Side-chain swaps in a minibinder against an ImmA/IrrE peptidase

Target, a bacterial ImmA/IrrE family metallo-endopeptidase: MALRRGFKAEAERIATETWEAMNLEPGDRMDGVALAKHLGCSVHSASELVDIRDLQRLYDLQKNAFFACTFKFAGKRPAVVYNPLMDEPRRNSDVAHEAAHLCLDHQLSRLKRVGGVAFLSCDKTQEEEASWLAGCLLLPRFALMHDLKRRLSQKNISEKRVLSTDMVAYRIRVTGAARQFRS

Starting binder, 91 residues: DEEEKEEKEEKIAKEVIKIYLEFIIEIMLGLLYFQKEEEDEDDEDEEEIKEEALEVVKEMLEEFGEENEDEGEIMYDVAIELFKKYFEEED

Co-folded model of the target and the binder:
């Protein structure tokens, strides 16, 4: 209940328009990297920019220290950097989350939380909006309905679309999609 | 024993913060090089790009130091180390 009135409908409209602009069919998957590039970002694995041993050391000290971040320098297009040590569904969601901030024109965060200490971040409302929109962009209601009509299990959807099973279950719950197939 | 345990936990937290900040600064520098090469924006010289990155670090230090006195000292040490690493090439 933290989202403003009308935001959920707006998020589905944004996702629909984005899928159409990217020429995606309902059975296709949304790739977070492709999404960010469509929005005008460059996208980089952190391993392209820093020694992988430094990334591994940070991960060993604090597994949740770094997922993805966005940088914008004056006169340059935005750049999204993701953690290549995360599994593919997690990287997909993390990049989509950054892209959602751009869709919503949020003030970009330069840093993410480290060990429970917040350095520089978007406010809580903006993070909740970005999380909801990212879910819509990755698995909009029409794409979810396409899979449910084909009787795909949550696990099948997760594998097909490169999303965690938790994300798929969440999208089913919050959209009410399963109720539409009850007799 | 309790005092020693608290000192160890504080030292570990400071180490994580230091490593994370160094990591973020290195990412910013790498991105500036990538964007210069890929976007045909090499009208600016390399020194101007490095100074822009350092200004971002300075802003982070000022904001962070104002809110976290001890952590501000850690960021200052990191900034000095990275300044030496990237701007003091000889001796």
């Amino acid at each position: 209940m933290a989202l403003r009135r009308g935001f959920k409908a707006e998020a589905e409209r944004i996702a629909t328009e984005t899928w159409e602009a990217m020429n995606l069919e309902p059975g296709d998957r949304m790739d977070g990297v492709a999404l960010a590039k469509h929005l005008g970002c460059s996208v980089h694995s952190a391993s392209e920019l820093v020694d992988i041993r430094d990334l591994q050391r940070l991960y060993d000290l604090q597994k949740n220290a770094f997922f993805a971040c966005t940088f914008k320098f004056a006169g340059k297009r935005p750049a999204v950097v993701y953690n290549p040590l995360m599994d593919e569904p997690r990287r997909n969601s993390d990049v989509a989350h950054e892209a959602a901030h751009l869709c919503l024109d949020h003030q970009l965060s330069r840093l993410k939380r480290v060990g429970g200490v917040a350095f520089l971040s978007c406010d809580k409302t903006q993070e909740e909006e970005a999380s909801w929109l990212a879910g819509c962009l990755l698995l909009p209601r029409f794409a979810l309905m396409h899979d449910l009509k084909r009787r795909l299990s949550q696990k099948n959807i997760s594998e097909k679309r490169v999303l965690s099973t938790d994300m798929v279950a969440y999208r089913i719950r919050v959209t009410g999609a399963a109720r539409q197939f009850r007799s | 024993d309790e005092e020693e345990k608290e000192e160890k936990e504080e030292k570990i937290a400071k180490e994580v913060i230091k490593i994370y900040l160094e990591f973020i600064i290195e990412i910013m520098l790498g991105l500036l090089y990538f964007q210069k090469e890929e976007e045909d924006e090499d009208d600016e010289d390399e020194e101007e790009i490095k100074e822009e990155a350092l200004e971002v670090v300075k802003e982070m230090l000022e904001e962070f130091g104002e809110e976290n006195e001890d952590e501000g000292e850690i960021m200052y040490d990191v900034a000095i180390e990275l300044f030496k690493k990237y701007f003091e090439e000889e001796d």

The binder's first helix lies along a hydrophobic stretch of the target that includes L49, L58, F66, F71, F73 and V81, with the basic K76 and R77 at one end. All structures here are modelled, and all effects on binding are estimates untested by experiment. Each design is compared with the parent sequence, the best so far, and its swaps carry forward only if it becomes the parent.

Design 1. Problem: Binder Q35, in helix 1, touches target K76 and hydrogen-bonds to the R77 backbone. Does Q35S damage the interface? Solution: No, predicted binding holds. Serine keeps the K76 contact but loses the hydrogen bond, and the pose shifts. That bond seems dispensable.

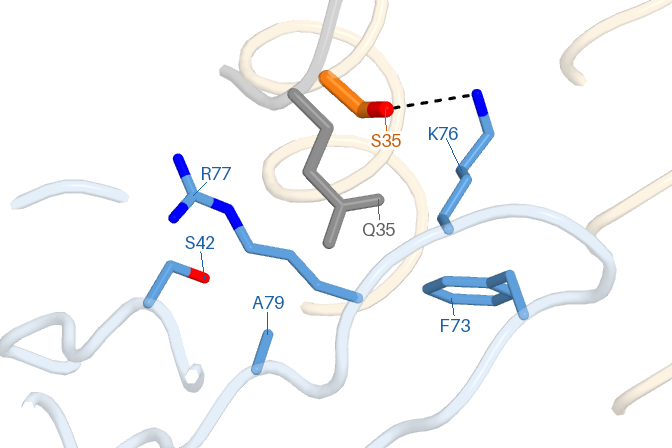
Q35S is shown near target K76 and R77, with the old side chain gray, the new one orange and target residues blue. Each close-up shows one of several predicted models, with close polar atoms joined by dashes; a bond that most other predictions lack is treated as absent in the text.

Design 2. Problem: Binder Y20, in helix 1, rests against target L58, A65, V114 and F119, while M75 in helix 3 has no steady contact. Can I order Y20F with M75I without losing binding? Solution: Yes, binding is expected to hold steady. F20 retains only target L58 in a shifted pose, suggesting that the hydroxyl is not essential in this parent.

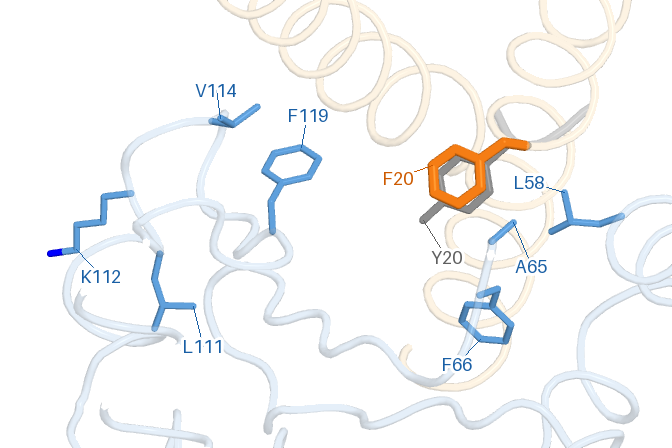
Y20F is shown with target L58, A65, V114 and F119.

Design 3. Problem: In binder helix 1, I12 has no steady contact, G30 grazes target L49, and L31 meets target H44, L49, F71, F73, A79 and V81. Gain, loss or no change from I12Y, G30A and L31I? Solution: A predicted gain, making this the parent sequence. Y12 hydrogen-bonds to the target's L61 backbone, A30 packs against L49, and I31 keeps all but the two phenylalanines. Alanine may also steady the helix, though no single swap can take the credit.

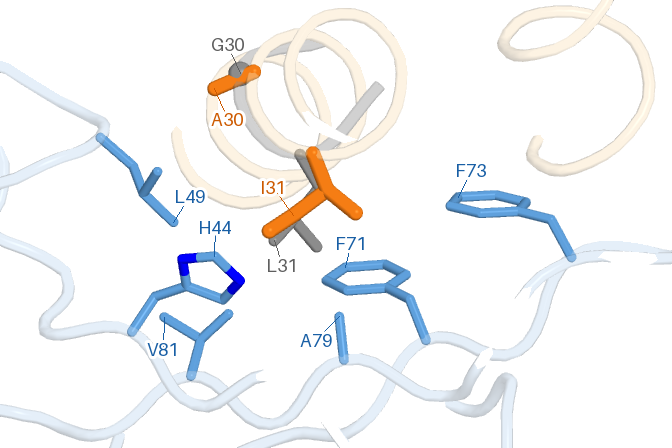
L31I and G30A are shown with target H44, L49, A79 and V81.

Design 4. Problem: In helix 1, binder Y20 contacts target L58, V114 and F119, E26 brushes target V50, and I27 sits on target F71 and V81. Do Y20N, E26V and I27K harm the interface? Solution: Yes, predicted binding suffers greatly. No reliable bound arrangement emerges. Removing an aromatic ring and pushing a charge against hydrophobic residues are both plausible causes.

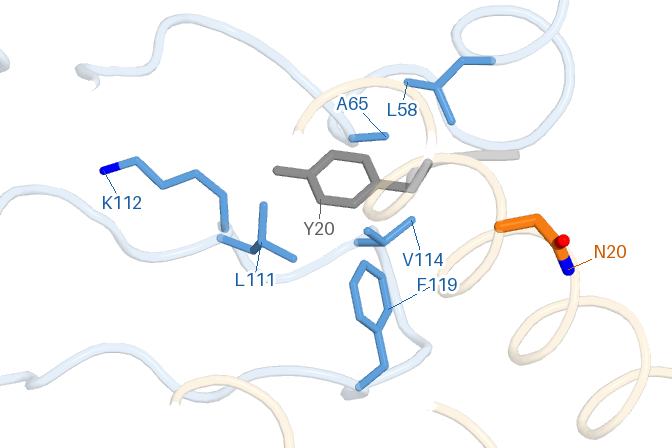
Y20N is overlaid on the parent's pose near target L58, V114 and F119.

Design 5. Problem: Along helix 1, binder Y12 bonds to the target's L61 backbone, L21 touches target L111, and E26 grazes target V50. Can I safely order Y12W, L21E and E26G? Solution: No, predicted binding drops. W12 keeps the bond and adds packing with target L61 and Q62, but E21 only skims target V114 through V117, and G26 remains marginal. Lost hydrophobic contact and a helix-loosening glycine may outweigh the additions.

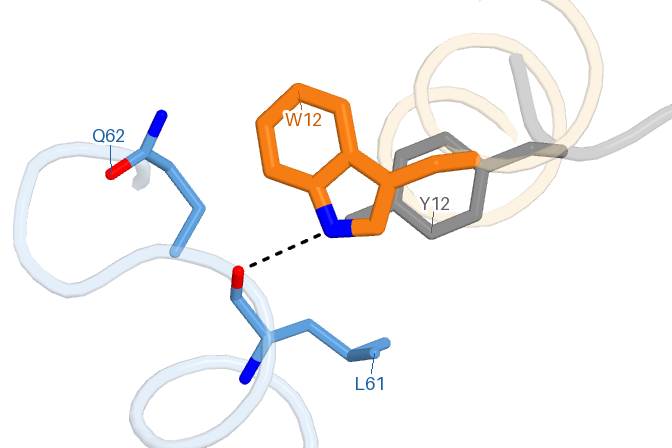
Y12W is shown beside target L61 and Q62.

Design 6. Problem: Binder F34, late in helix 1, leans on target H44. Gain, loss or no change from F34R? Solution: No predicted change. Arginine instead touches target L49 and hydrogen-bonds to the E48 backbone, apparently an even trade.

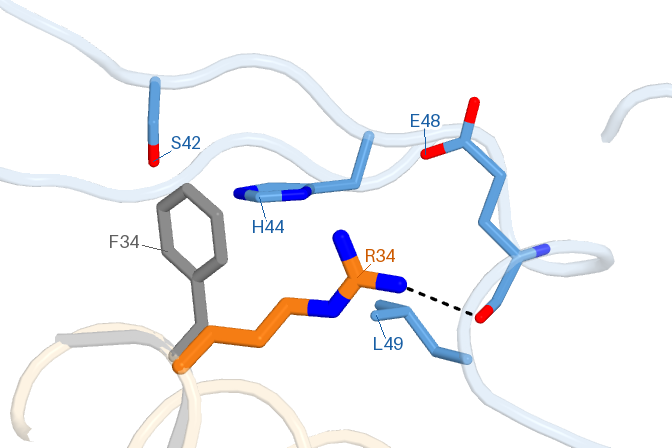
F34R is shown with target H44, E48 and L49.

Design 7. Problem: Binder E47, in helix 2, makes no lasting target contact. Does E47K damage the interface? Solution: No, modelled binding holds. Lysine also stays clear of the target, probably explaining why the charge reversal matters little.

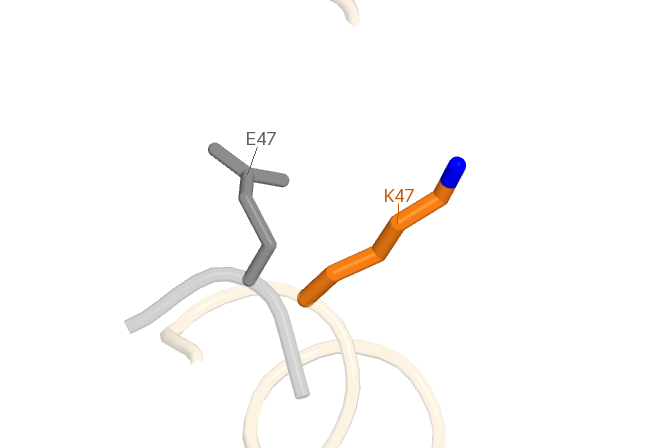
E47K is shown with no target residue close enough to draw.

Design 8. Problem: Binder I27 sits on target F71 and V81. Can I order I27M without weakening binding? Solution: Yes, binding is predicted to stay level. Methionine keeps both partners and also reaches target L49 and F66. Either hydrophobic side chain seems adequate, and extra contacts need not bring a benefit.

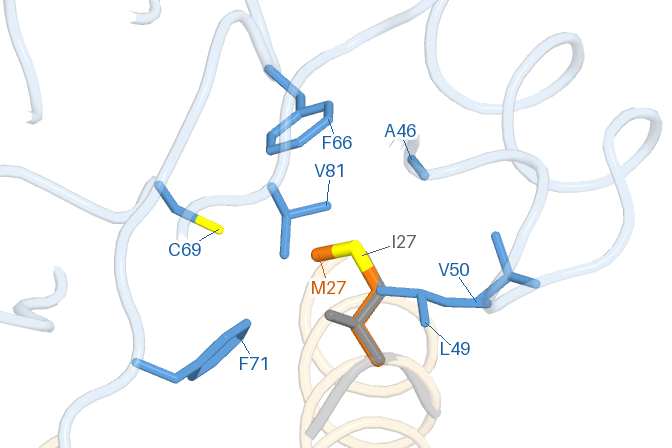
I27M is shown among target L49, F66, F71 and V81.

Design 9. Problem: In helix 1, binder I17 touches target F119, and Q35 engages target K76 and the R77 backbone. Gain, loss or no change from I17V with Q35E? Solution: A predicted loss. The shorter V17 has no steady contact, and E35 only grazes target S42, K76 and R77, forming no salt bridge. Design 1 tolerates losing both the F119 contact and the hydrogen bond, so those losses alone do not explain this.

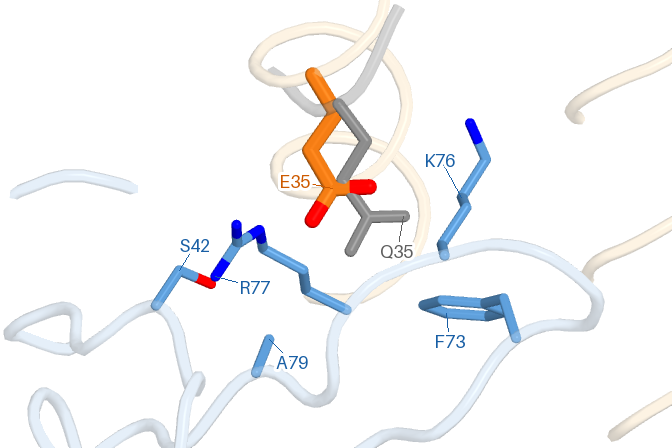
Q35E is shown near target S42, K76 and R77.

Design 10. Problem: Binder I27 contacts target F71 and V81, and its neighbour M28 contacts target F71 and F73. Does I27M with M28A hurt the interface? Solution: No, computed binding is about the same. M27 again adds target L49 and F66, while A28 keeps only F71. A long side chain at binder position 28 appears unnecessary.

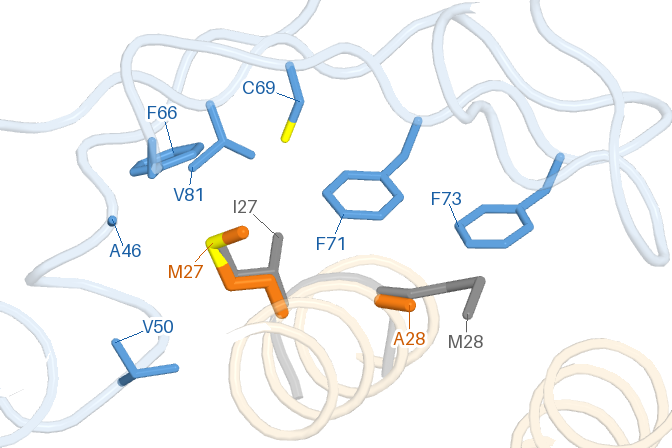
I27M and M28A are shown with target F66, F71, F73 and V81.

Design 11. Problem: Binder E52, in helix 2, skims target F73, and E63, in the following loop, skims target Q107. Can I order E52H with E63G without losing binding? Solution: Yes, binding is predicted to improve, and this becomes the parent sequence. H52 settles against target K76, while G63 has no steady contact. Helix 1 contacts also rearrange, with binder I17 reaching target R113 and I19 leaving target R57 and L58. The histidine's packing or a more flexible loop could be responsible.

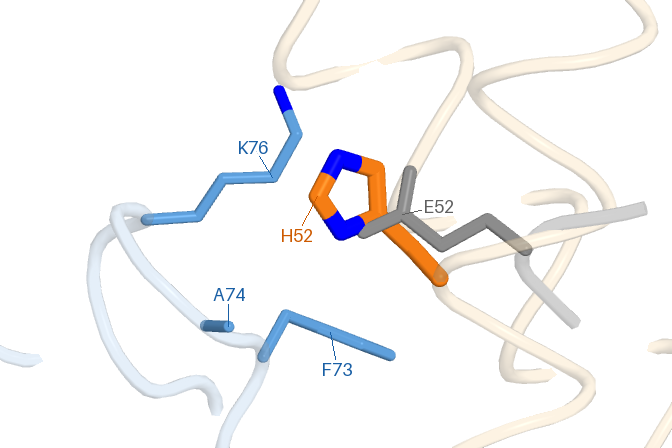
E52H is shown near target F73, A74 and K76.

Design 12. Problem: In helix 1, binder L32 touches target F73 and K76, and E38 forms a salt bridge with target R77. Gain, loss or no change from L32F with E38A? Solution: A large predicted loss. F32 keeps only F73, A38 loses the bridge, and target K76 parts from binder E44 and H52. Disrupted pairing with this basic loop is a likely cause, whether through lost charge, added bulk or both.

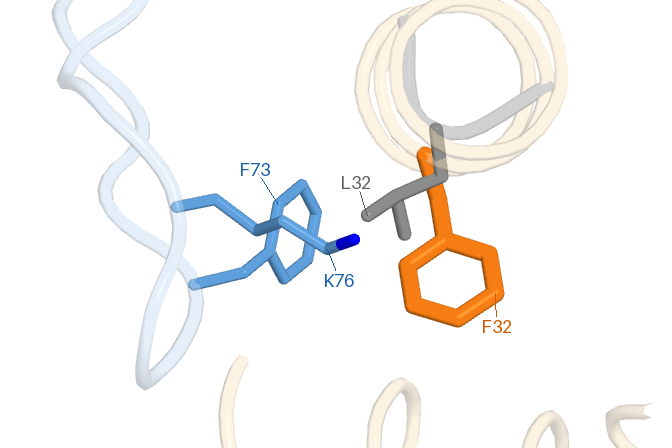
L32F is shown beside target F73 and K76.

Design 13. Problem: Binder I31 nestles among target L49, F71, A79 and V81. Does I31R damage the interface? Solution: Yes, predicted binding suffers severely. The binder has no dependable placement. This pocket accepts leucine or isoleucine but probably cannot accommodate a long, charged side chain that is costly to remove from water.

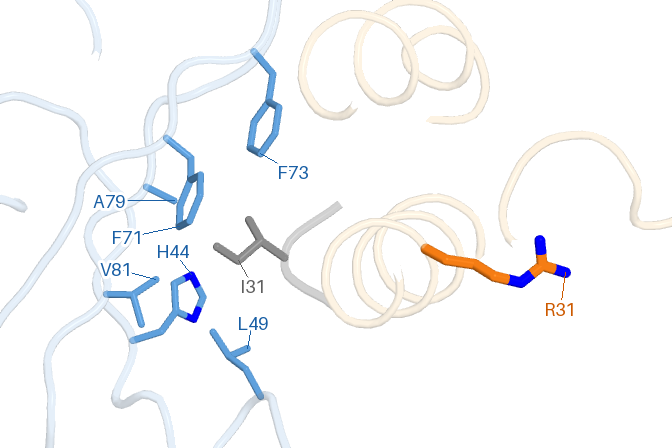
I31R is overlaid on the parent's pose among target L49, F71, A79 and V81.

Design 14. Problem: Binder M28 lies against target F71 and F73. Can I safely order M28A alone? Solution: Yes, binding is expected to improve, and this becomes the parent sequence. Alanine touches both rings, binder I19 regains target R57, and Y12 recovers its bond to the target's L61 backbone. A smaller side chain may let the helix seat better. Design 10 shows no gain with I27M alongside and an earlier parent, so the benefit seems to depend on context.

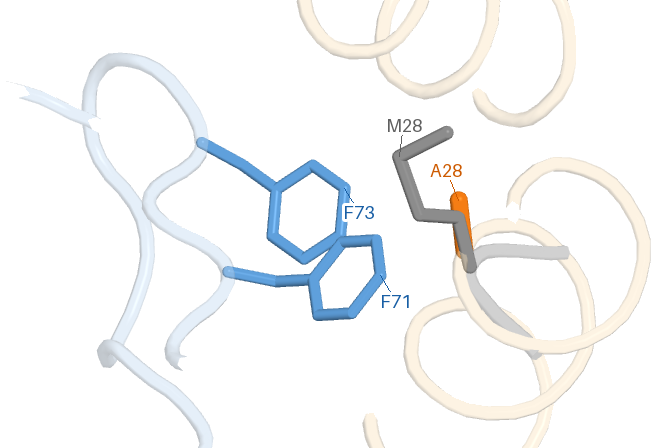
M28A is shown against target F71 and F73.

Design 15. Problem: Binder I19 touches target R57, L58 and L61, and H52 touches target K76. In helix 2, binder M60 meets target F71, L108 and L120 and shares a backbone hydrogen bond with L111. Gain, loss or no change from I19L, H52Y and M60L? Solution: A large predicted loss. The pose shifts: L19 loses target L61, Y52 only grazes target A74, and L60 merely packs against target L111. Binder Y20 also loses contacts. A loosened grip by helix 2 may contribute.

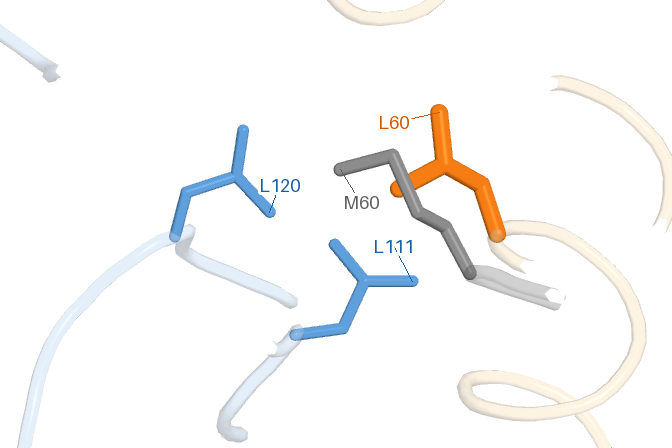
M60L is shown near target L111 and L120, with the old binder overlaid on the new pose.

Design 16. Problem: Binder I19 and H52 have those same partners, and I24, in helix 1, contacts target F71 and L111. Do I19L, I24M and H52Y harm the interface? Solution: Yes, predicted binding falls sharply. L19 keeps its partners, M24 trades its own for target L120, and Y52 leaves target K76 to skim F73. Designs 15 and 16 share I19L and H52Y, casting suspicion on both without isolating either.

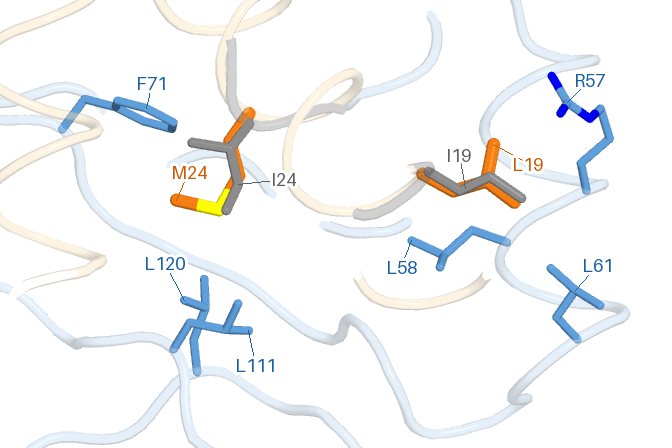
I19L and I24M are shown with target R57, L58, L61, F71, L111 and L120.

The best overall is design 14, which carries I12Y, M28A, G30A, L31I, E52H and E63G. It has a confidently modelled interface and is predicted to bind far better than the starting binder.

Final sequence: DEEEKEEKEEKYAKEVIKIYLEFIIEIALAILYFQKEEEDEDDEDEEEIKEHALEVVKEMLEGFGEENEDEGEIMYDVAIELFKKYFEEED

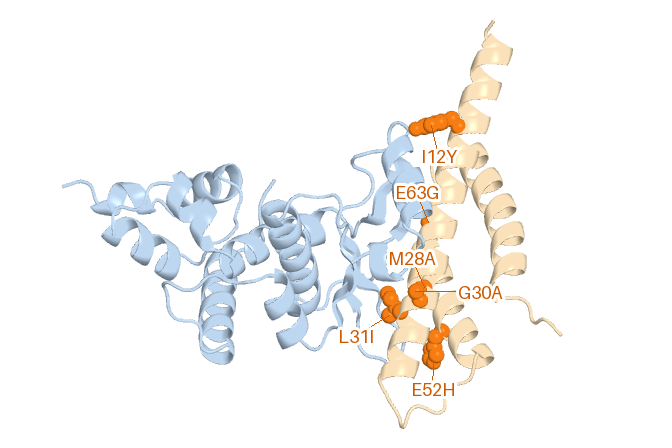
The final complex shows the target in pale blue and the binder in pale orange, with changed side chains as orange spheres.

The predictions favor a hydrophobic face on binder helix 1: aromatic residues at 20 and 23 against target L58 and its surroundings, and aliphatic ones at 24, 27 and 31 around target F71. Alanine suits binder positions 28 and 30, and Y12 offers a hydrogen bond to the target backbone. Around this core, the favored design keeps I19, holds the target's K76 and R77 with binder L32, E38, E44 and H52, and sets binder M60 against target F71, L108 and L120.

The predictions argue most directly against arginine at binder position 31. More tentatively, since these swaps come in groups, they disfavor charge at 21 or 27, a small polar residue at 20, larger rings at 32 or 52, and removal of the acid at 38.